Side-chain changes in a minibinder against a SnoaL-like protein

A tryptophan on one of the target's helices offers a broad aromatic face to anything that approaches. The target is a bacterial SnoaL-like domain-containing protein, and the binder is a helical miniprotein of 94 residues. Every structure and outcome here is a model's prediction, plausible but untested by experiment.

Target sequence: MPRLLTAVRVTALLVTSSAFAQTAAPPAPTAKSAPTPPAPPSPMKLAAERTQAALKQVPPGRPTDVKSVEDVVTALYDVISGPAGKARDWQRFRSLFYPGAQMASVQRPRPDGRPGVAPVTPEDYVTWGEEYFKAHGFFERETHRQVSGYGDLVNVLSAYEIRTSPEAAPLLRGVNNIQLSFDGQRWWVLHISWTDEKAAGAPVPTAFTRK

Starting binder: GREAIEEEIEVTIESLAKMAKLSPAYKAELMELVEDGDLDGIDDFFEDVSDRLQAGESLSDDPDVTEASNLFVLKFIRVLIALLRQLIKKLRKA

The predicted pose of the binder on its target:
């Protein structure tokens, strides 16, 4: 199976002046102080500007996918699930994630000290998933949900099972941790991390296998 | 039936070999275990593959392949290992 990768860019600006005057006699020209150059934008301002630009590139969310936390979580599972060879709606998938969102599998660091967590992007998921879903049925379904939050910030601990078809026996169990925010118009995924029973070294609690 | 199960086993082995970048010798070992229906040997084989990936053994020497793709792939490899085991059990019953 071949693998594929990609890249990014930025720009800036400048101004000057001079002159002088002080006396009642025929004057020497008055020097003006050059205006103080504007302070460089704060890192927070630059992050906001990058985010605003990136939001223009996000596909519009379906109203039925993004009106509630429950709808976003349902859409996340639905958009990646299907039989082998079914093209996923990757524009729908992209529409769920806020710019800069990350996705990460969680496991312990490797014995050689290399990290067990290495965040990827939703675009990385699209690239990998497109290859996998051509060959295999993949149905990831929620089996249990715990919701916590305050105001426009919500976290969902969502237990899952994976099957090759809806009727097949489960192949893998685990937990997704999904962070979401509301922007006044819609809910967004800010981050997803996940683990599974093998990585955790323990079965998912029995309560998590029931709705 | 049986022919459909055998085809799905073949696809699953090919996907595992690609995702874990199994050497030809490693792939041949897996294929022999599957042909023999040696479920205990298959379990040991999959434990070794999982341990290598978790131990940071790169299954790819390509410097353009990122660390994240190895870790990301573990979930899918675990799914395929579980699938292969289920298919072999079905084949024994068919």
């Amino acid at each position: 199976m071949p693998r594929l990768l990609t890249a990014v860019r930025v720009t800036a600006l400048l101004v000057t002046s001079s002159a002088f005057a002080q006396t009642a006699a025929p004057p020497a020209p008055t020097a003006k102080s050059a205006p103080t150059p504007p302070a460089p934008p704060s890192p927070m301002k630059l992050a906001a500007e990058r985010t605003q630009a990136a939001l223009k590139q996000v596909p519009p969310g379906r109203p039925t996918d993004v009106k509630s936390v429950e709808d976003v979580v349902t859409a996340l599972y639905d958009v990646i699930s299907g039989p082998a060879g079914k093209a996923r709606d990757w524009q729908r998938f992209r529409s769920l994630f806020y710019p800069g969102a990350q996705m990460a599998s969680v496991q312990r660091p490797r014995p050689d000290g290399r990290p067990g967590v290495a965040p990827v992007t939703p675009e990385d998921y699209v690239t990998w998933g497109e290859e996998y879903f051509k060959a295999h049925g993949f149905f990831e379904r929620e089996t249990h949900r715990q919701v916590s939050g305050y105001g426009d910030l919500v976290n969902v601990l969502s237990a899952y099972e994976i099957r090759t078809s809806p009727e097949a026996a489960p192949l893998l169990r685990g937990v997704n941790n999904i962070q979401l925010s509301f922007d006044g118009q819609r809910w967004w995924v800010l981050h997803i991390s996940w683990t599974d029973e093998k990585a955790a070294g323990a079965p998912v609690p029995t309560a998590f296998t029931r709705k | 039936g049986r022919e459909a199960i055998e085809e799905e086993i073949e696809v699953t082995i090919e996907s595992l070999a690609k995702m874990a970048k199994l050497s030809p010798a490693y792939k041949a070992e897996l294929m022999e275990l599957v042909e023999d229906g040696d479920l205990d040997g298959i379990d040991d084989f999959f434990e070794d593959v999982s341990d290598r990936l978790q131990a940071g053994e790169s299954l790819s020497d390509d410097p353009d392949v990122t660390e994240a793709s190895n870790l990301f792939v573990l979930k899918f490899i675990r799914v395929l290992i579980a699938l292969l085991r289920q298919l072999i059990k079905k084949l024994r019953k068919a």

That tryptophan is W128. At the start it meets the binder's M19, from helix 1, and F72, V73 and F76, from helix 4. Each step changes the incumbent, the best design so far, and only a change that improves on it is carried forward.

1. What does A55N do in the binder's helix 3? It is predicted to be tolerated, and the starting design remains the incumbent. Alanine rests against P111 in a target loop, whereas the larger, polar asparagine only grazes P111 and D112.

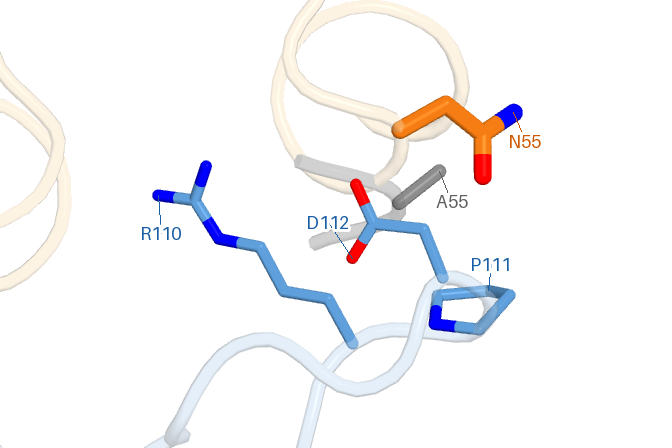
A55N beside target R110, P111 and D112, with the old side chain gray, the new one orange and the target's residues blue. The close-ups each come from a single predicted structure, whose polar contacts are dashed; the discussion ignores those that don't recur across predictions.

2. And a negative charge there, with A55D? Predicted binding hardly moves. Aspartate gives up the snug contact with target P111 and merely brushes it, R110 and R114, forming no steady salt bridge with either arginine.

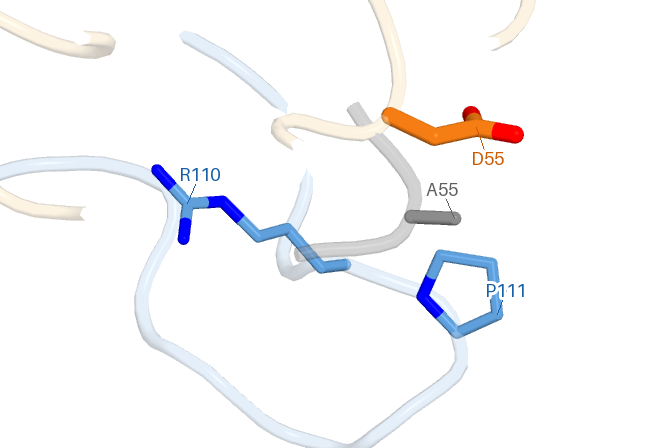
A55D with target R110 and P111.

3. What follows from V11D and K18S together in helix 1? The pair is predicted to impair binding. V11 skims the target's A135 and H136, aspartate skims only H136, and neither residue at position 18 keeps a lasting hold on the target. These contacts do not explain the loss.

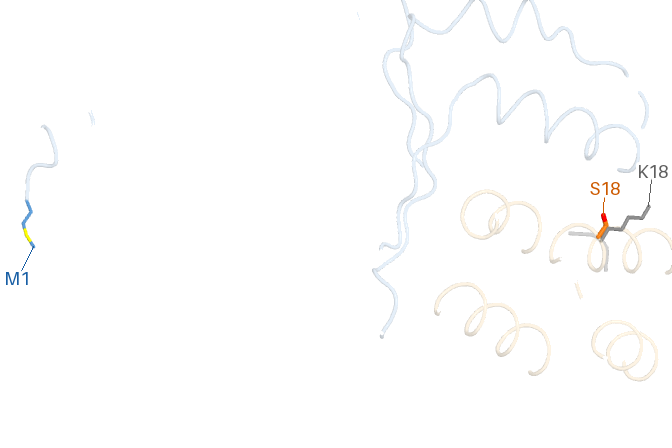
K18S with the target's M1.

4. How does A55N fare alongside A82N in helix 4? The combination is predicted to be neutral. Position 55 still lies against target P111. N82 keeps alanine's contact with target L171 and adds a hydrogen bond to its backbone, which may only repay the cost of taking the amide out of water.

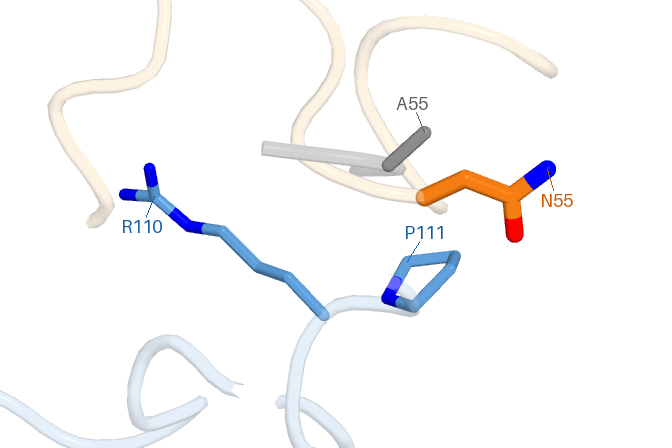
A55N near target R110 and P111.

5. What if F72Y adds a hydroxyl to a ring in helix 4? This is predicted to be advantageous, and it becomes the incumbent. Phenylalanine nestles among target V120, Y125, W128 and W194, but tyrosine leaves that pocket and just reaches S105 and Q107. The binder shifts, its D43 forming a salt bridge with target K198 and its F76 reaching G129 and F133, while its V73 leaves W128. The benefit may come from this new seating more than from the tyrosine's own contacts.

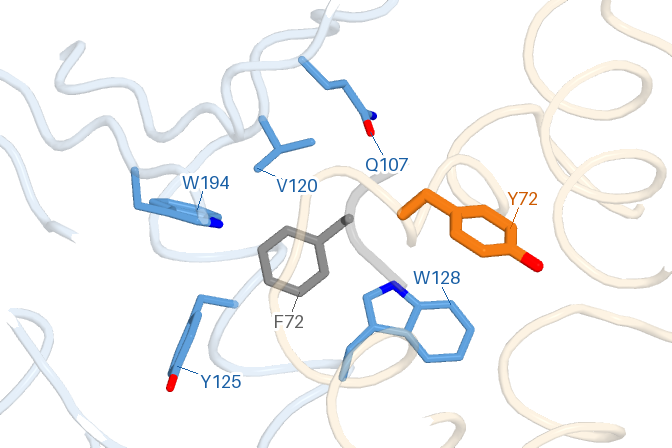
F72Y with target Q107, V120, Y125, W128 and W194.

6. What happens with M19S in helix 1 and V73H in helix 4? Together they are predicted to be damaging. M19 lies across target W128 and Y132, while the short serine scarcely reaches W128. Histidine loses the hold that V73 now has on target A118 and V120. Either loss of nonpolar contact could be responsible.

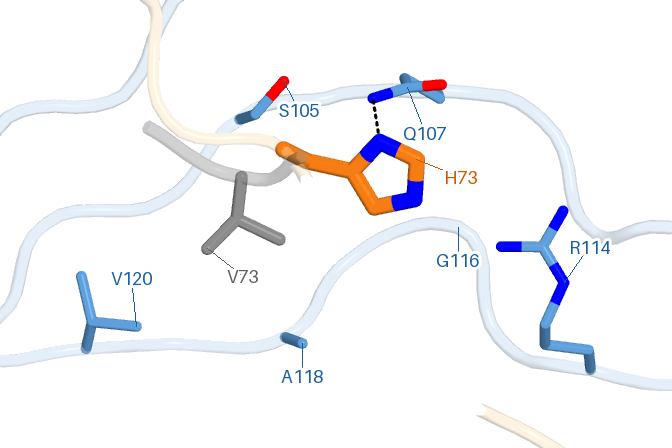
V73H with target residues including Q107, A118 and V120.

7. How about V11D alone? It is predicted to be tolerated, with no gain. The faint contacts with target A135 and H136 disappear. This casts suspicion on K18S in step 3, although the incumbent has changed since then.

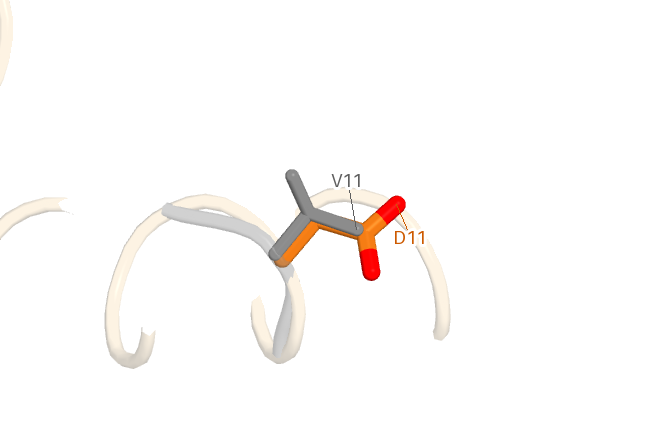
V11D, with the old binder laid onto the new pose and no target residue near enough to draw.

8. What comes of reversing a helix 3 charge with D51K while adding a ring to helix 4 with L80F? Predicted binding stays about level. Position 51 trades a salt bridge with target R110 for contact with R114, and position 80 keeps target Y132 but loses H136. The binder moves, its K75 losing a salt bridge to E140 as its E47 gains one to R114, so gains and losses may cancel.

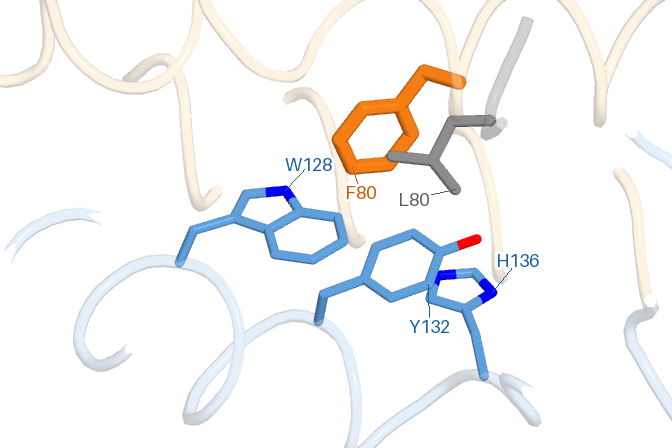
L80F with target W128, Y132 and H136.

9. Where does M19E lead? It is predicted to be severely damaging. Methionine's close fit against target W128 and Y132 gives way to glancing contact with those rings and E131. A carboxylate probably suits this aromatic surface poorly, especially beside another acid.

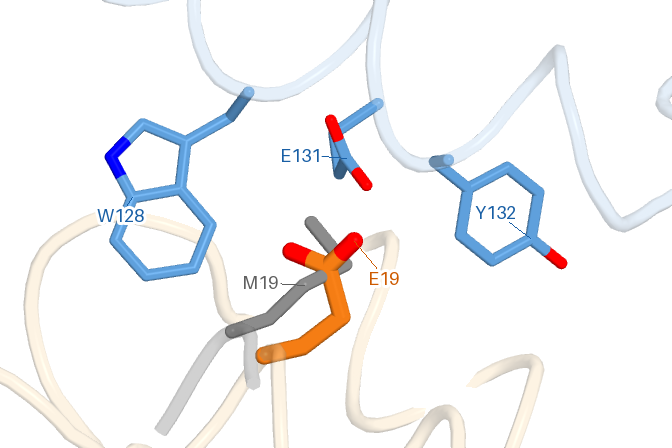
M19E with target W128, E131 and Y132.

10. What is the effect of L71R in helix 4? The change is predicted to be neutral. In this incumbent the leucine has no regular partner on the target. Arginine reaches target W128, but the added contact brings no evident benefit.

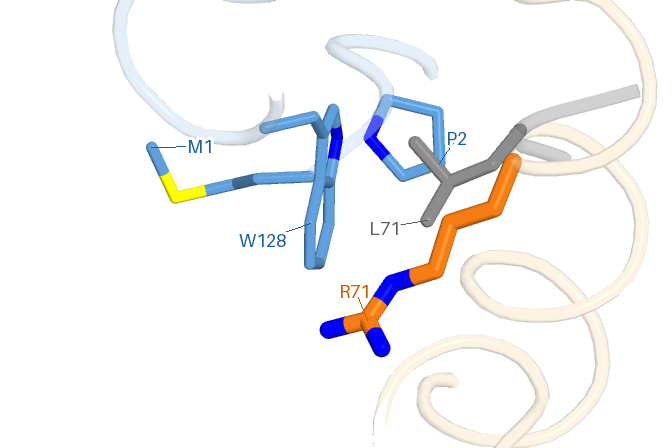
L71R with target M1, P2 and W128.

11. How do M19I and L80Y work out together? They are predicted to impair binding greatly. Isoleucine meets target E131 instead of W128 and Y132, while tyrosine keeps target Y132 but loses H136. The binder shifts, and its K75 parts from E140 and W194. Step 8 absorbs similar losses at positions 75 and 80, so the branched isoleucine may be a poor substitute for flexible methionine, though neither change is tested alone.

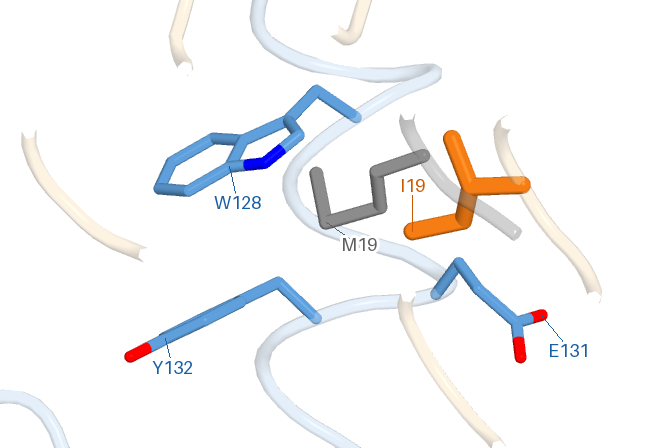
M19I with target W128, E131 and Y132.

12. What about reversing the earlier change with Y72F and adding V79I, also in helix 4? The pair is predicted to improve binding and gives the new incumbent. The binder shifts, and F72 returns to the pocket of target V120, Y125, W128 and W194. Where V79 meets only target I162 in the outgoing incumbent, isoleucine spans I162, L171 and L172. Its extra carbon plausibly fills this nonpolar patch more completely.

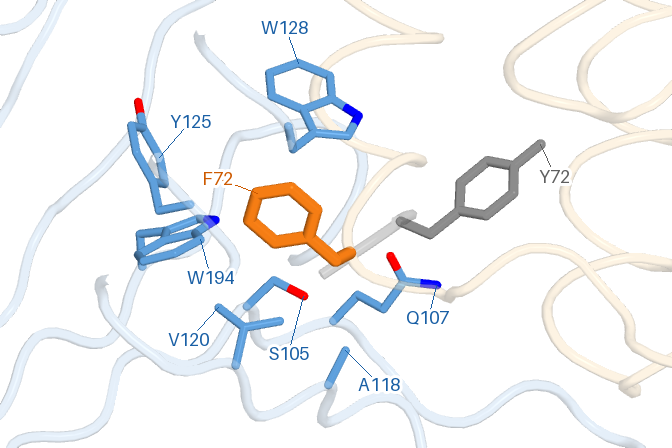
Y72F with target residues including V120, Y125, W128 and W194.

13. What do Q54M and A55N bring to helix 3? They are predicted to be tolerated, leaving the incumbent in place. Position 54 stays against target R110 but swaps a hydrogen bond to the backbone of R108 for one from its own backbone to R110. Alanine only skims target D112 and R114, whereas N55 rests on P111 and bonds through its backbone to R114. The loop seems to accept either arrangement.

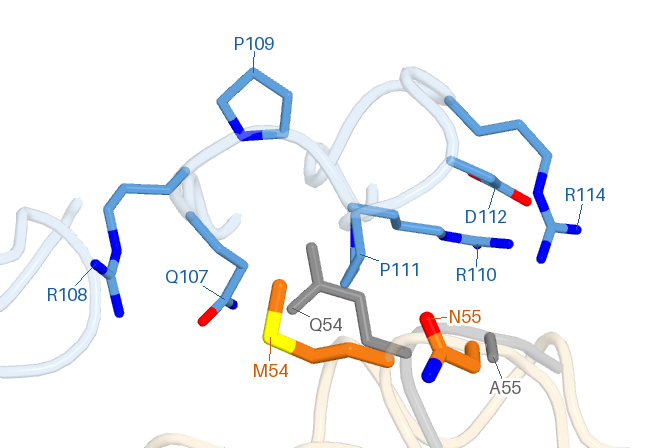
Q54M and A55N with target Q107 through D112 and R114.

14. How does the binder respond to V11T, a polar side chain of the same shape? This is predicted to be damaging. Valine and threonine both make only light contact with target A135 and H136. The contacts offer no explanation, and polarity alone is a doubtful one, since aspartate is tolerated in step 7.

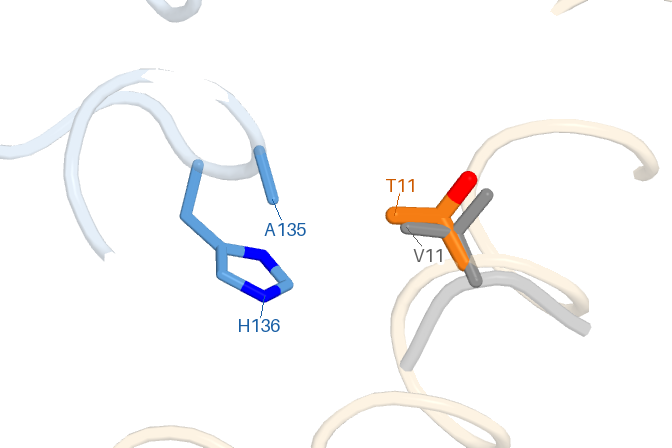
V11T with target A135 and H136.

15. What if helix 3 takes S50E and A55H? Binding is predicted to be impaired. Serine has no consistent target partner, while glutamate forms a salt bridge with K198. Histidine settles against target P111 in place of alanine's faint contacts with D112 and R114. Both look like gains, so the contacts leave this result unexplained.

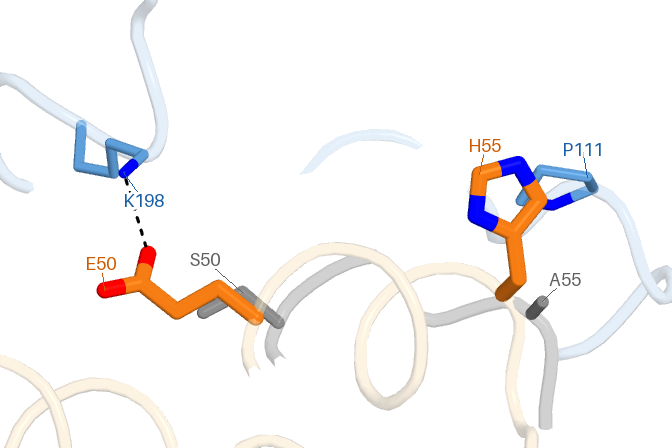
A55H and S50E with target P111 and K198, the old binder laid onto the new pose.

16. What happens when charge and ring trade places in helix 4, through K75Y and F76K? The exchange is predicted to be damaging. Tyrosine keeps target L172 and W194 and adds S105, but loses Y160 and the salt bridge to E140. Lysine at 76 retains target W128 while giving up Y132 and F138, and the binder's I79 slips off L171 and L172. The original order probably matches the target's acid and rings better, though the blame cannot be divided.

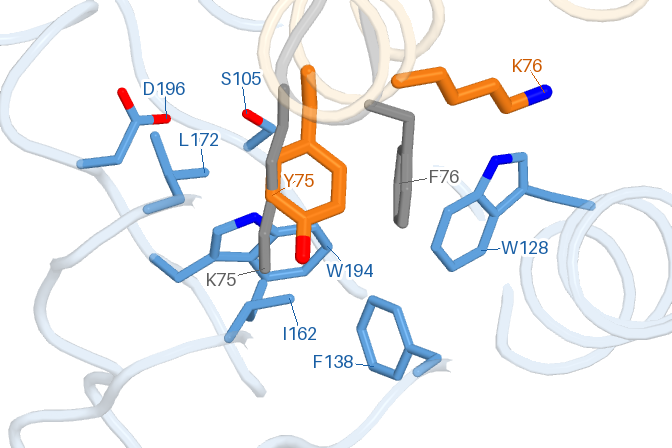
K75Y and F76K with target residues including S105, W128, F138, L172 and W194.

17. What is the result of Q54E with I79P? The pair is predicted to be highly damaging. Glutamate stays against target R110, losing the hydrogen bond to R108 and bonding through its own backbone to R114. Proline keeps target I162 and L172 but loses L171, and the binder moves. Lacking a backbone NH, proline may distort helix 4, although its effect is not separated from that of Q54E.

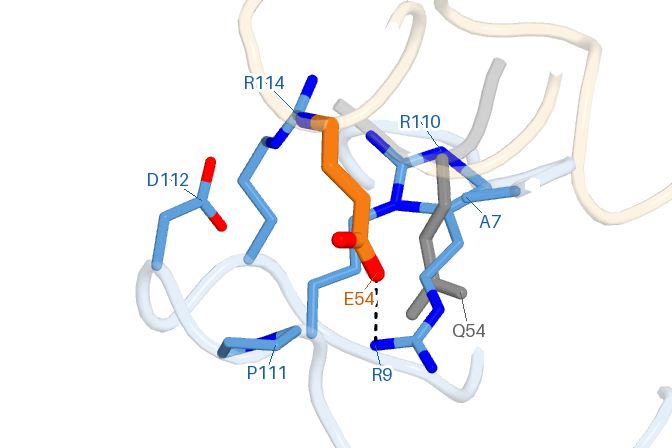
Q54E with target residues including R110, P111, D112 and R114, the old binder laid onto the new pose.

The best design overall is the incumbent from step 12: GREAIEEEIEVTIESLAKMAKLSPAYKAELMELVEDGDLDGIDDFFEDVSDRLQAGESLSDDPDVTEASNLFVLKFIRILIALLRQLIKKLRKA

Because position 72 returns to phenylalanine, this design differs from the start only by V79I. That comparison isolates the change, which is predicted to improve binding greatly, and the interface is modelled with confidence.

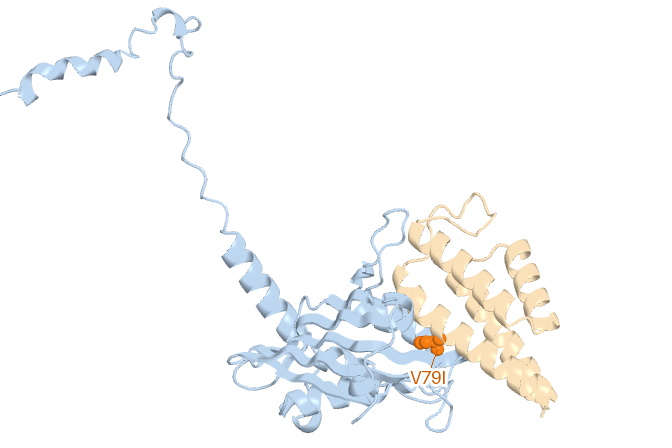
The final complex, with the target pale blue, the binder pale orange and the V79I side chain as orange spheres.

So what does this target want from a binder? The predictions favor a largely nonpolar face on helix 4, with isoleucine at 79 against target I162, L171 and L172, and phenylalanine at 76 against W128, Y132 and F138. Phenylalanine at 72 fills the pocket by target Y125 and W194, although tyrosine, seated differently, does better when 79 is valine. Helix 1 supplies a flexible, nonpolar methionine at 19 for target W128 and Y132. Around this core, the favored design pairs its K75, R78, K18 and D51 with the target's E140, D196, E131 and R110, respectively.

The predictions argue against an acid at 19 and threonine at 11. From paired changes, they also caution against serine or isoleucine at 19, proline at 79, and exchanging the charge and ring at 75 and 76. Extra polar contacts at the rim bring no predicted gain in the changes at 50, 55 and 82, whereas a slightly larger nonpolar side chain at 79 does.